Biochemist: What is the target, and where is the site?

Structural biologist: It is a DUF1499 domain-containing protein from rosids, possibly a single domain of it. The site is mostly loops, with hydrophobic side chains flanked by charged ones.

Biochemist: The target's sequence is MWNYNGGRKKPVNREVAMEELLQVIKSTKPDKFTPRIMEIKNDYVRVEYEGPILGFVDDVEFWFPPGKDSLVEYRSASRLGSFDFDFNRKRIKALRQELEKKGWASKDSF

The starting design, an 80-residue minibinder, is MIHNVNVKVLDKNGKELYNVDVELDEDYSAREFAEGLAEKVSDLSHLKFTAEQLKGAKVVVSVDGEPPFEAPIKPRHYPN

Predicted complex (target, then binder):
């Protein structure tokens, strides 16, 4: 779980945080997976990541729980098969690192 | 560490259906890549491979030019 204001003194609203998230998704290609934003709602984003090997696709989801300001929940998982070569964990780490440059923080680390 | 990984798919007659070279920051062995990819390939109905082409096929992986490892592609076992 991430906090989009946890690393900044001047908090931003959900709409700005969503724009920051979308910018980072579009600009980040961890392990050469190519993101494709499939769905955007006010509190939810779903992205497909297509890999460079055999066209494998992983799904990544983000949502902003109602009534919990500044929190974002996330999931990254492969569609089929249980083995993901650690790509899902590495993808989340890469996205987190870019978001931290914008003032986000991970709550799970503390 | 970044490794050079070659991934091939060969049909039952040894014909090369797929060949890619990639750089990956993963320390998996050729065996681990081949076995993991062979499991996932059984679900690749969206690729240009037919089920008949994949029957008896195998994944062949080489890491950093080391001797390759071959893993057979297993049939789909959804009720199993």
């Amino acid at each position: 779980m991430w906090n989009y204001n946890g690393g900044r003194k001047k908090p931003v609203n959900r709409e700005v945080a969503m724009e920051e998230l979308l910018q980072v998704i579009k600009s980040t290609k961890p392990d050469k997976f190519t993101p494709r934003i499939m769905e955007i709602k006010n509190d939810y984003v779903r992205v497909e990541y297509e890999g460079p090997i055999l066209g494998f696709v992983d799904d990544v989801e983000f949502w902003f729980p109602p009534g919990k300001d500044s929190l974002v929940e996330y999931r990254s998982a492969s569609r089929l098969g249980s083995f993901d070569f650690d790509f899902n964990r590495k993808r989340i780490k890469a996205l987190r690192q870019e978001l931290e440059k914008k003032g986000w923080a991970s709550k799970d680390s503390f | 560490m970044i490794h050079n990984v070659n991934v091939k798919v060969l049909d039952k007659n040894g014909k090369e259906l797929y060949n890619v070279d990639v750089e990956l920051d993963e320390d998996y062995s050729a065996r681990e890549f081949a076995e993991g990819l062979a499991e996932k390939v059984s679900d690749l109905s969206h690729l240009k491979f037919t089920a008949e082409q994949l029957k008896g096929a195998k994944v062949v992986v080489s890491v950093d030019g080391e001797p390759p490892f071959e893993a057979p592609i297993k049939p789909r076992h959804y009720p199993n």

Which residues make up the site?

Structural biologist: The target's loops supply D31, K32, P52, I53, L54, F56, L80, G81, S82, F83, F85 and D86, with S78 in a strand and F87 and K90 in helix. The structures and the changes in binding are all computed, not measured. The starting binder has no reliably modelled position on the target.

Biochemist: What do the binder replacements Y18F and E32L do?

Structural biologist: Predicted affinity is lower than for the start. Y18F removes a hydroxyl from strand 2, and E32L a charge from helix 1. Neither design docks convincingly, so contacts cannot explain the drop.

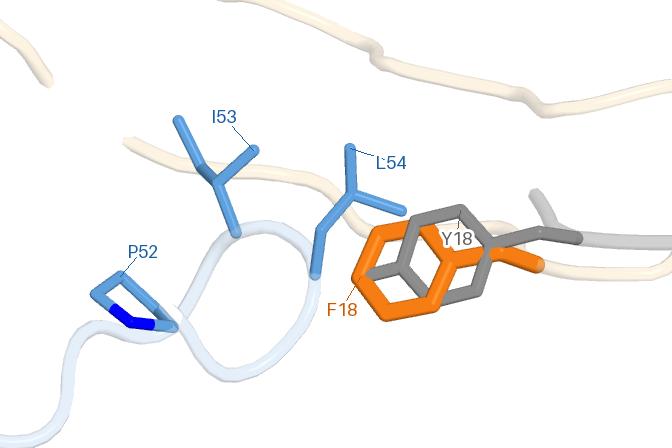
Y18F near target P52, I53 and L54, with the old side chain gray, the new one orange and target residues blue. Only one of the repeated predictions is pictured each time, with dashes for its possible hydrogen bonds; the discussion ignores those that don't recur across predictions.

Biochemist: What about M1G with V5I?

Structural biologist: Predicted affinity is far higher, making this the best design so far, and later mutants inherit both replacements. The binder now has a defined pose, yet neither of these strand 1 residues keeps in contact with the target. The effect may be indirect, perhaps through the binder's own fold, and neither can be credited alone.

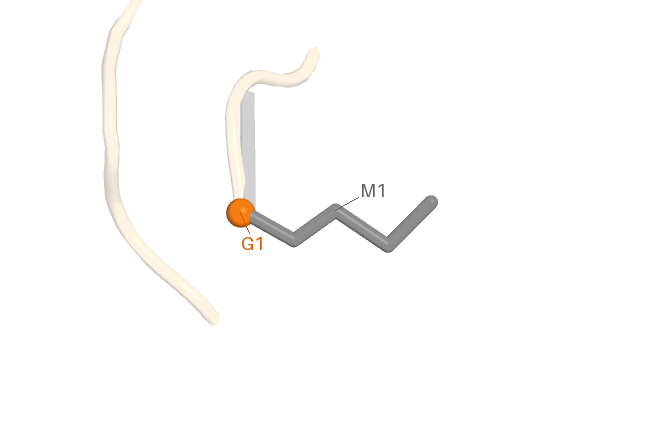
M1G, with no target residue close enough to be drawn.

Biochemist: And Y18L on that design?

Structural biologist: It gives far lower predicted affinity. The binder's Y18 lies against target L54 and hydrogen-bonds to its backbone. Leucine has neither the ring nor the hydroxyl, and the pose becomes uncertain, suggesting that tyrosine helps anchor the binder.

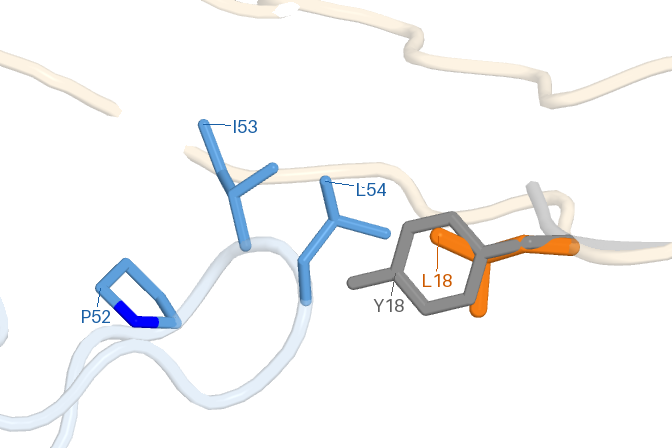
Y18L beside target P52, I53 and L54.

Biochemist: How does V20Q fare?

Structural biologist: Predicted affinity is lower. V20, in strand 2, grazes target P52 and I53, whereas glutamine grazes only P52. A polar amide probably suits this hydrophobic edge less well than valine.

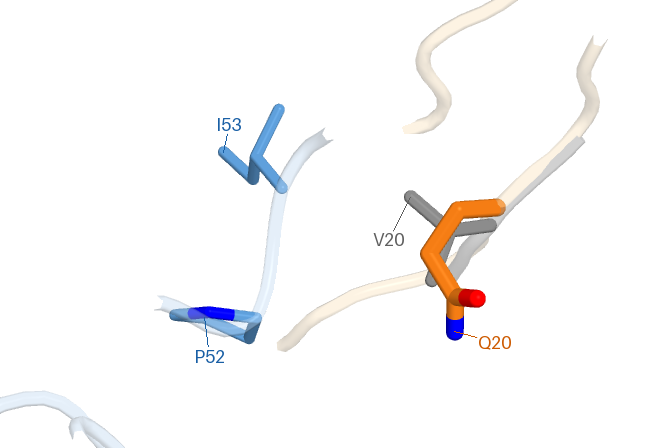
V20Q beside target P52 and I53.

Biochemist: What happens with L24W and F33L?

Structural biologist: This mutant is far lower in predicted affinity. L24 in strand 2 rests against target D31 and F87, and F33 in helix 1 against F85. Afterwards there is no dependable pose. Tryptophan may be too bulky, or leucine a poor substitute for the ring, but the pairing hides which.

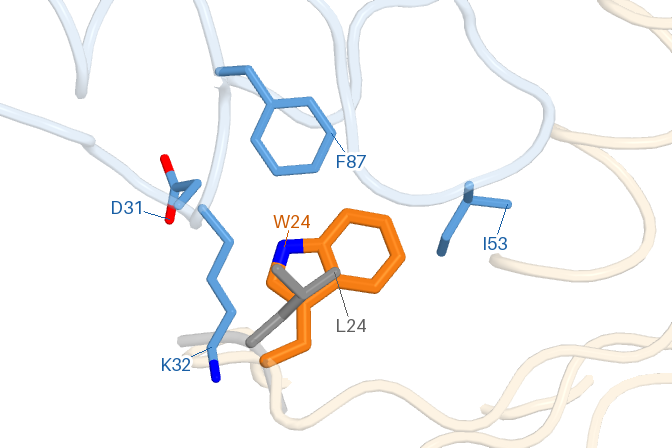
L24W among target D31, K32, I53 and F87.

Biochemist: And Y18L together with E26S?

Structural biologist: Predicted affinity is lower than for the best design so far. L18 still meets target L54, but without the hydrogen bond. E26, in strand 2, lies against target F85 and F87 and forms a salt bridge with K90, though close to the like-charged D31. Serine only brushes K90. Binder L37 also moves from target I53 to L54. The drop is milder than with Y18L alone, so E26S may partly compensate.

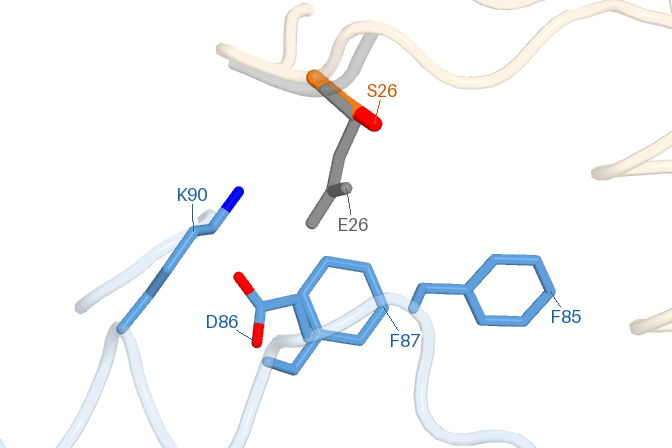
E26S near target F85, D86, F87 and K90.

Biochemist: What of Y18W with L37A?

Structural biologist: Predicted affinity comes out far lower, and the binder no longer docks reliably. L37, in helix 1, sits against target I53, F56 and F85, a cluster that alanine is probably too small to fill. Tryptophan also lacks the hydroxyl of Y18, so either replacement could be responsible.

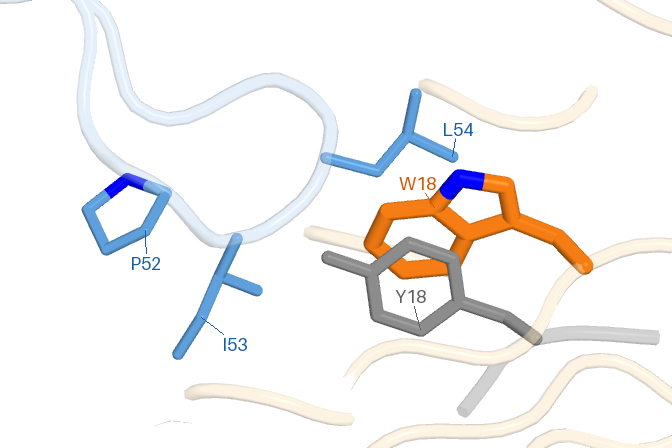
Y18W beside target P52, I53 and L54.

Biochemist: How do D25E and F33Y compare?

Structural biologist: Together they leave predicted affinity far lower. Position 25 in strand 2 keeps its backbone hydrogen bond to target K90, and Y33 still meets F85. Binder E26 shifts its packing from F85 toward K90. The added hydroxyl might fit poorly, but these modest changes do not explain so large a loss.

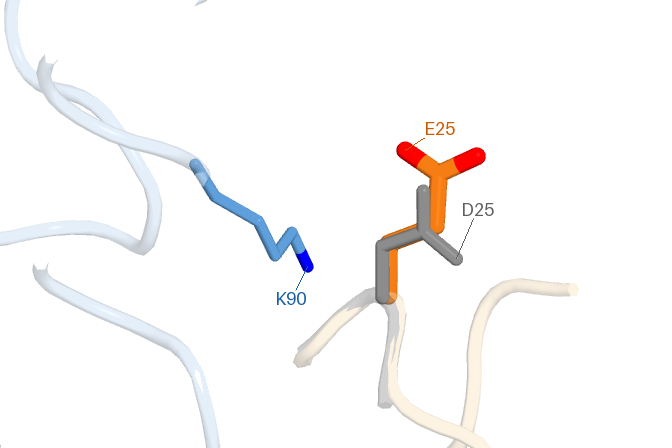
D25E beside target K90.

Biochemist: What does E26T do alone?

Structural biologist: Predicted affinity is higher, and T26 joins the best design so far. Threonine just touches target K90, giving up the salt bridge and the packing against F85 and F87. It also removes the negative charge near target D31. Relieving that repulsion plausibly outweighs the lost contacts, which would fit the apparent compensation by serine.

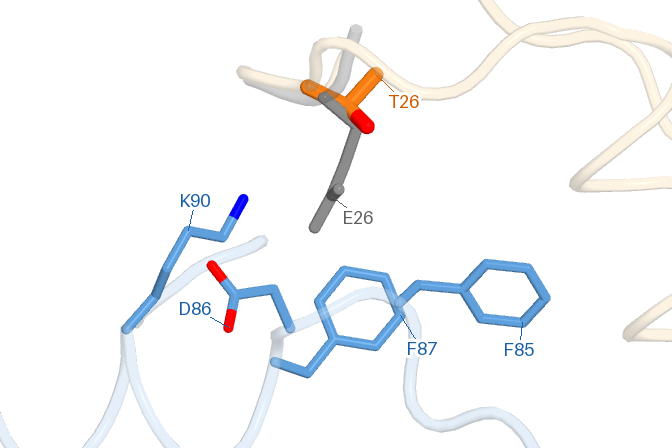
E26T near target F85, D86, F87 and K90.

Biochemist: And combining F33L with L37A?

Structural biologist: The result is far lower predicted affinity. L33 reaches target F83 as well as F85, but A37 retains only F85, losing I53 and F56. Binder V7 also leaves I53, while binder D27 gains a salt bridge with target R89 and comes near the like-charged D86. Thinner hydrophobic packing is a likely cause, though neither replacement is isolated.

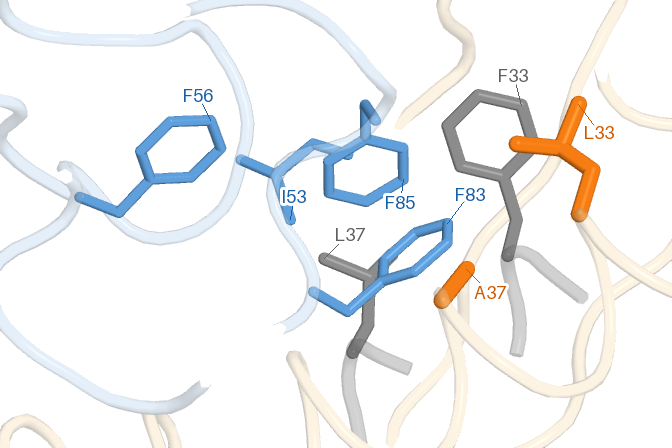
L37A and F33L among target I53, F56, F83 and F85.

Biochemist: What follows from L24I and F33K?

Structural biologist: Predicted affinity is far lower, and the pose shifts. I24 trades target D31 for F85 while keeping F87. K33 stays against F85 and hydrogen-bonds to the backbone of G81 and D84. But binder L37 loses I53, and binder K40 loses both F56 and its hydrogen bond to the L80 backbone. The new contacts apparently fail to make up for these.

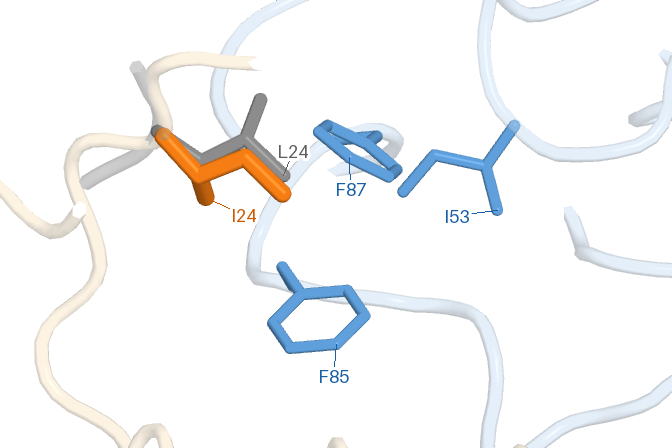
L24I near target I53, F85 and F87, with the old binder laid onto the new pose.

Biochemist: Does E23M make a difference?

Structural biologist: Predicted affinity is essentially unchanged, so E23 stays. Glutamate and methionine both merely skim target K32, suggesting that this strand 2 side chain contributes little.

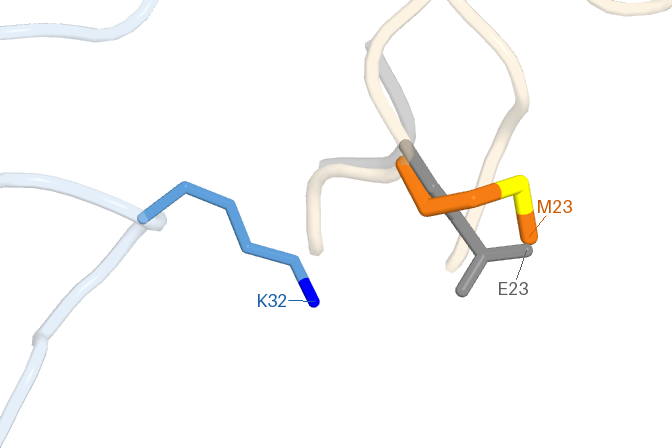
E23M beside target K32.

Biochemist: And its neighbor, with V22M?

Structural biologist: Here predicted affinity is lower. V22 nestles against target K32, P52 and I53, and methionine loses K32. Compact, branched valine seems to fit better than a longer, flexible chain.

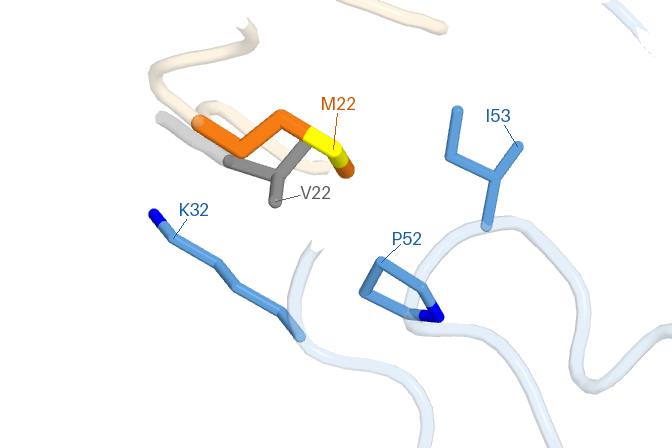
V22M among target K32, P52 and I53.

Biochemist: What about D43A with L44A?

Structural biologist: The pair gives higher predicted affinity and becomes the best design so far. D43 in helix 1 presses against target L80, while L44 in the following loop has no consistent target contact. Both alanines lightly touch L80, and binder E23 gains a backbone hydrogen bond to target K32. Removing a charge beside a hydrophobic residue may help, as may reducing bulk, but the two cannot be separated.

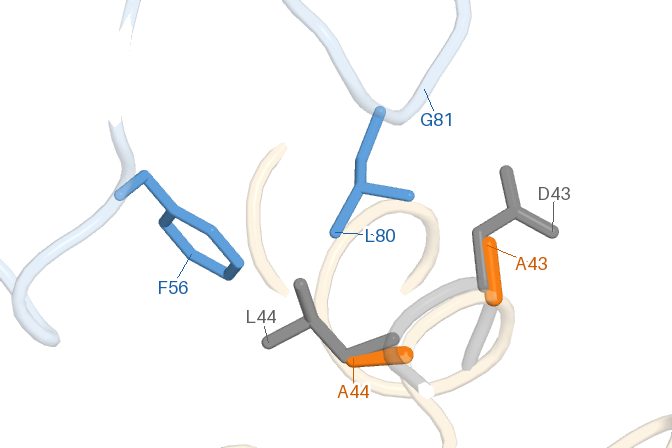
D43A and L44A near target F56, L80 and G81.

Biochemist: How does T26P with I73A turn out?

Structural biologist: Far lower in predicted affinity. Proline brushes target K90 as threonine does, and loop position 73 stays off the target either way. Binder A44 gains contact with target F56 while L37 loses it. Proline might distort strand 2, or I73A weaken the fold, but the contacts do not settle it.

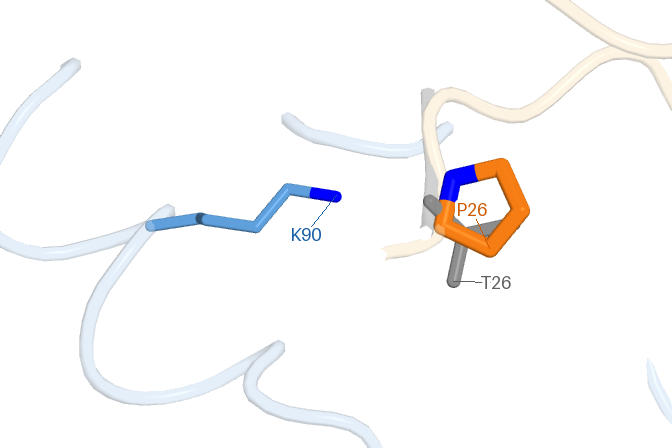
T26P beside target K90.

Biochemist: And L47K with R76E?

Structural biologist: Predicted affinity is lower. Both are loop positions. L47 grazes target L54 and F56, which lysine does not, and position 76 has no lasting contact before or after. Binder V41 and A44 gain packing, but V22 and E23 lose their hold on target K32, and L37 leaves F56. A charge may be unwelcome by this hydrophobic patch, though R76E could also contribute.

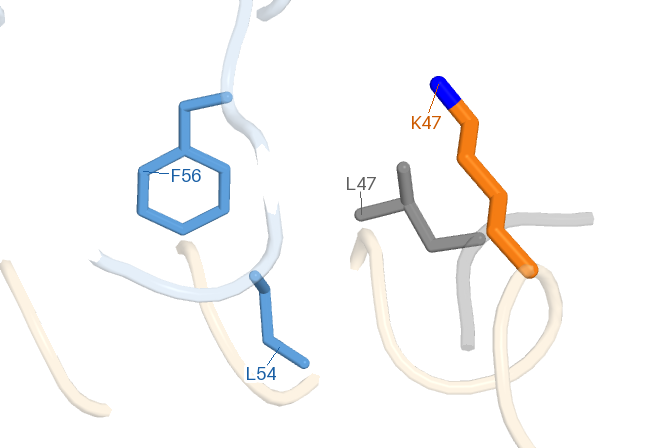
L47K near target L54 and F56.

Biochemist: Which design is best overall?

Structural biologist: The one carrying M1G, V5I, E26T, D43A and L44A. Its predicted affinity is far higher than the start's, and its interface is modelled with confidence.

Its sequence is GIHNINVKVLDKNGKELYNVDVELDTDYSAREFAEGLAEKVSAASHLKFTAEQLKGAKVVVSVDGEPPFEAPIKPRHYPN

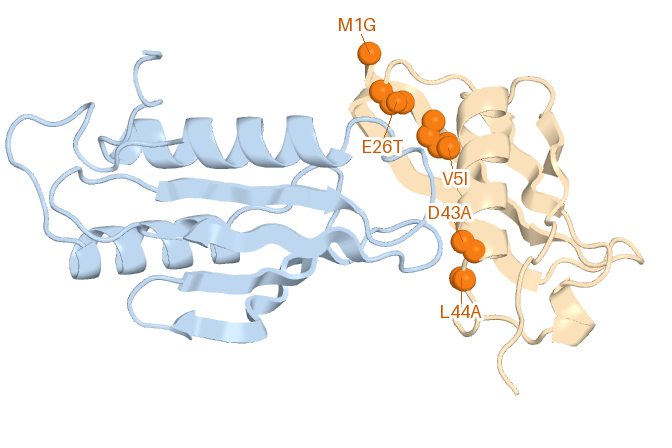
The final complex, with the target pale blue, the binder pale orange and side chains that differ from the start as orange spheres.

Biochemist: So what does this target want from a binder?

Structural biologist: The predictions favor hydrophobic cover for its loops, edged with hydrogen bonds. On the binder's strands, that means tyrosine at 18 for target L54, compact valines at 7, 20 and 22 around P52 and I53, and leucine at 24 for F87, with the backbone of 23 and 25 bonding to K32 and K90.

In helix 1, they favor keeping F33 and L37 against the target's I53, F56 and F85 cluster, although these were only replaced in pairs. Binder Y28, V41 and F49 add packing, E39 bonds to target S82, and K40 to the backbone of L80 and F83, all untested by replacement.

They also favor uncharged threonine at 26, alanines together at 43 and 44, and G1 paired with I5 away from the interface. They weigh against negative charge near target D31, glutamine at 20, a longer side chain at 22, and giving up the tyrosine at 18.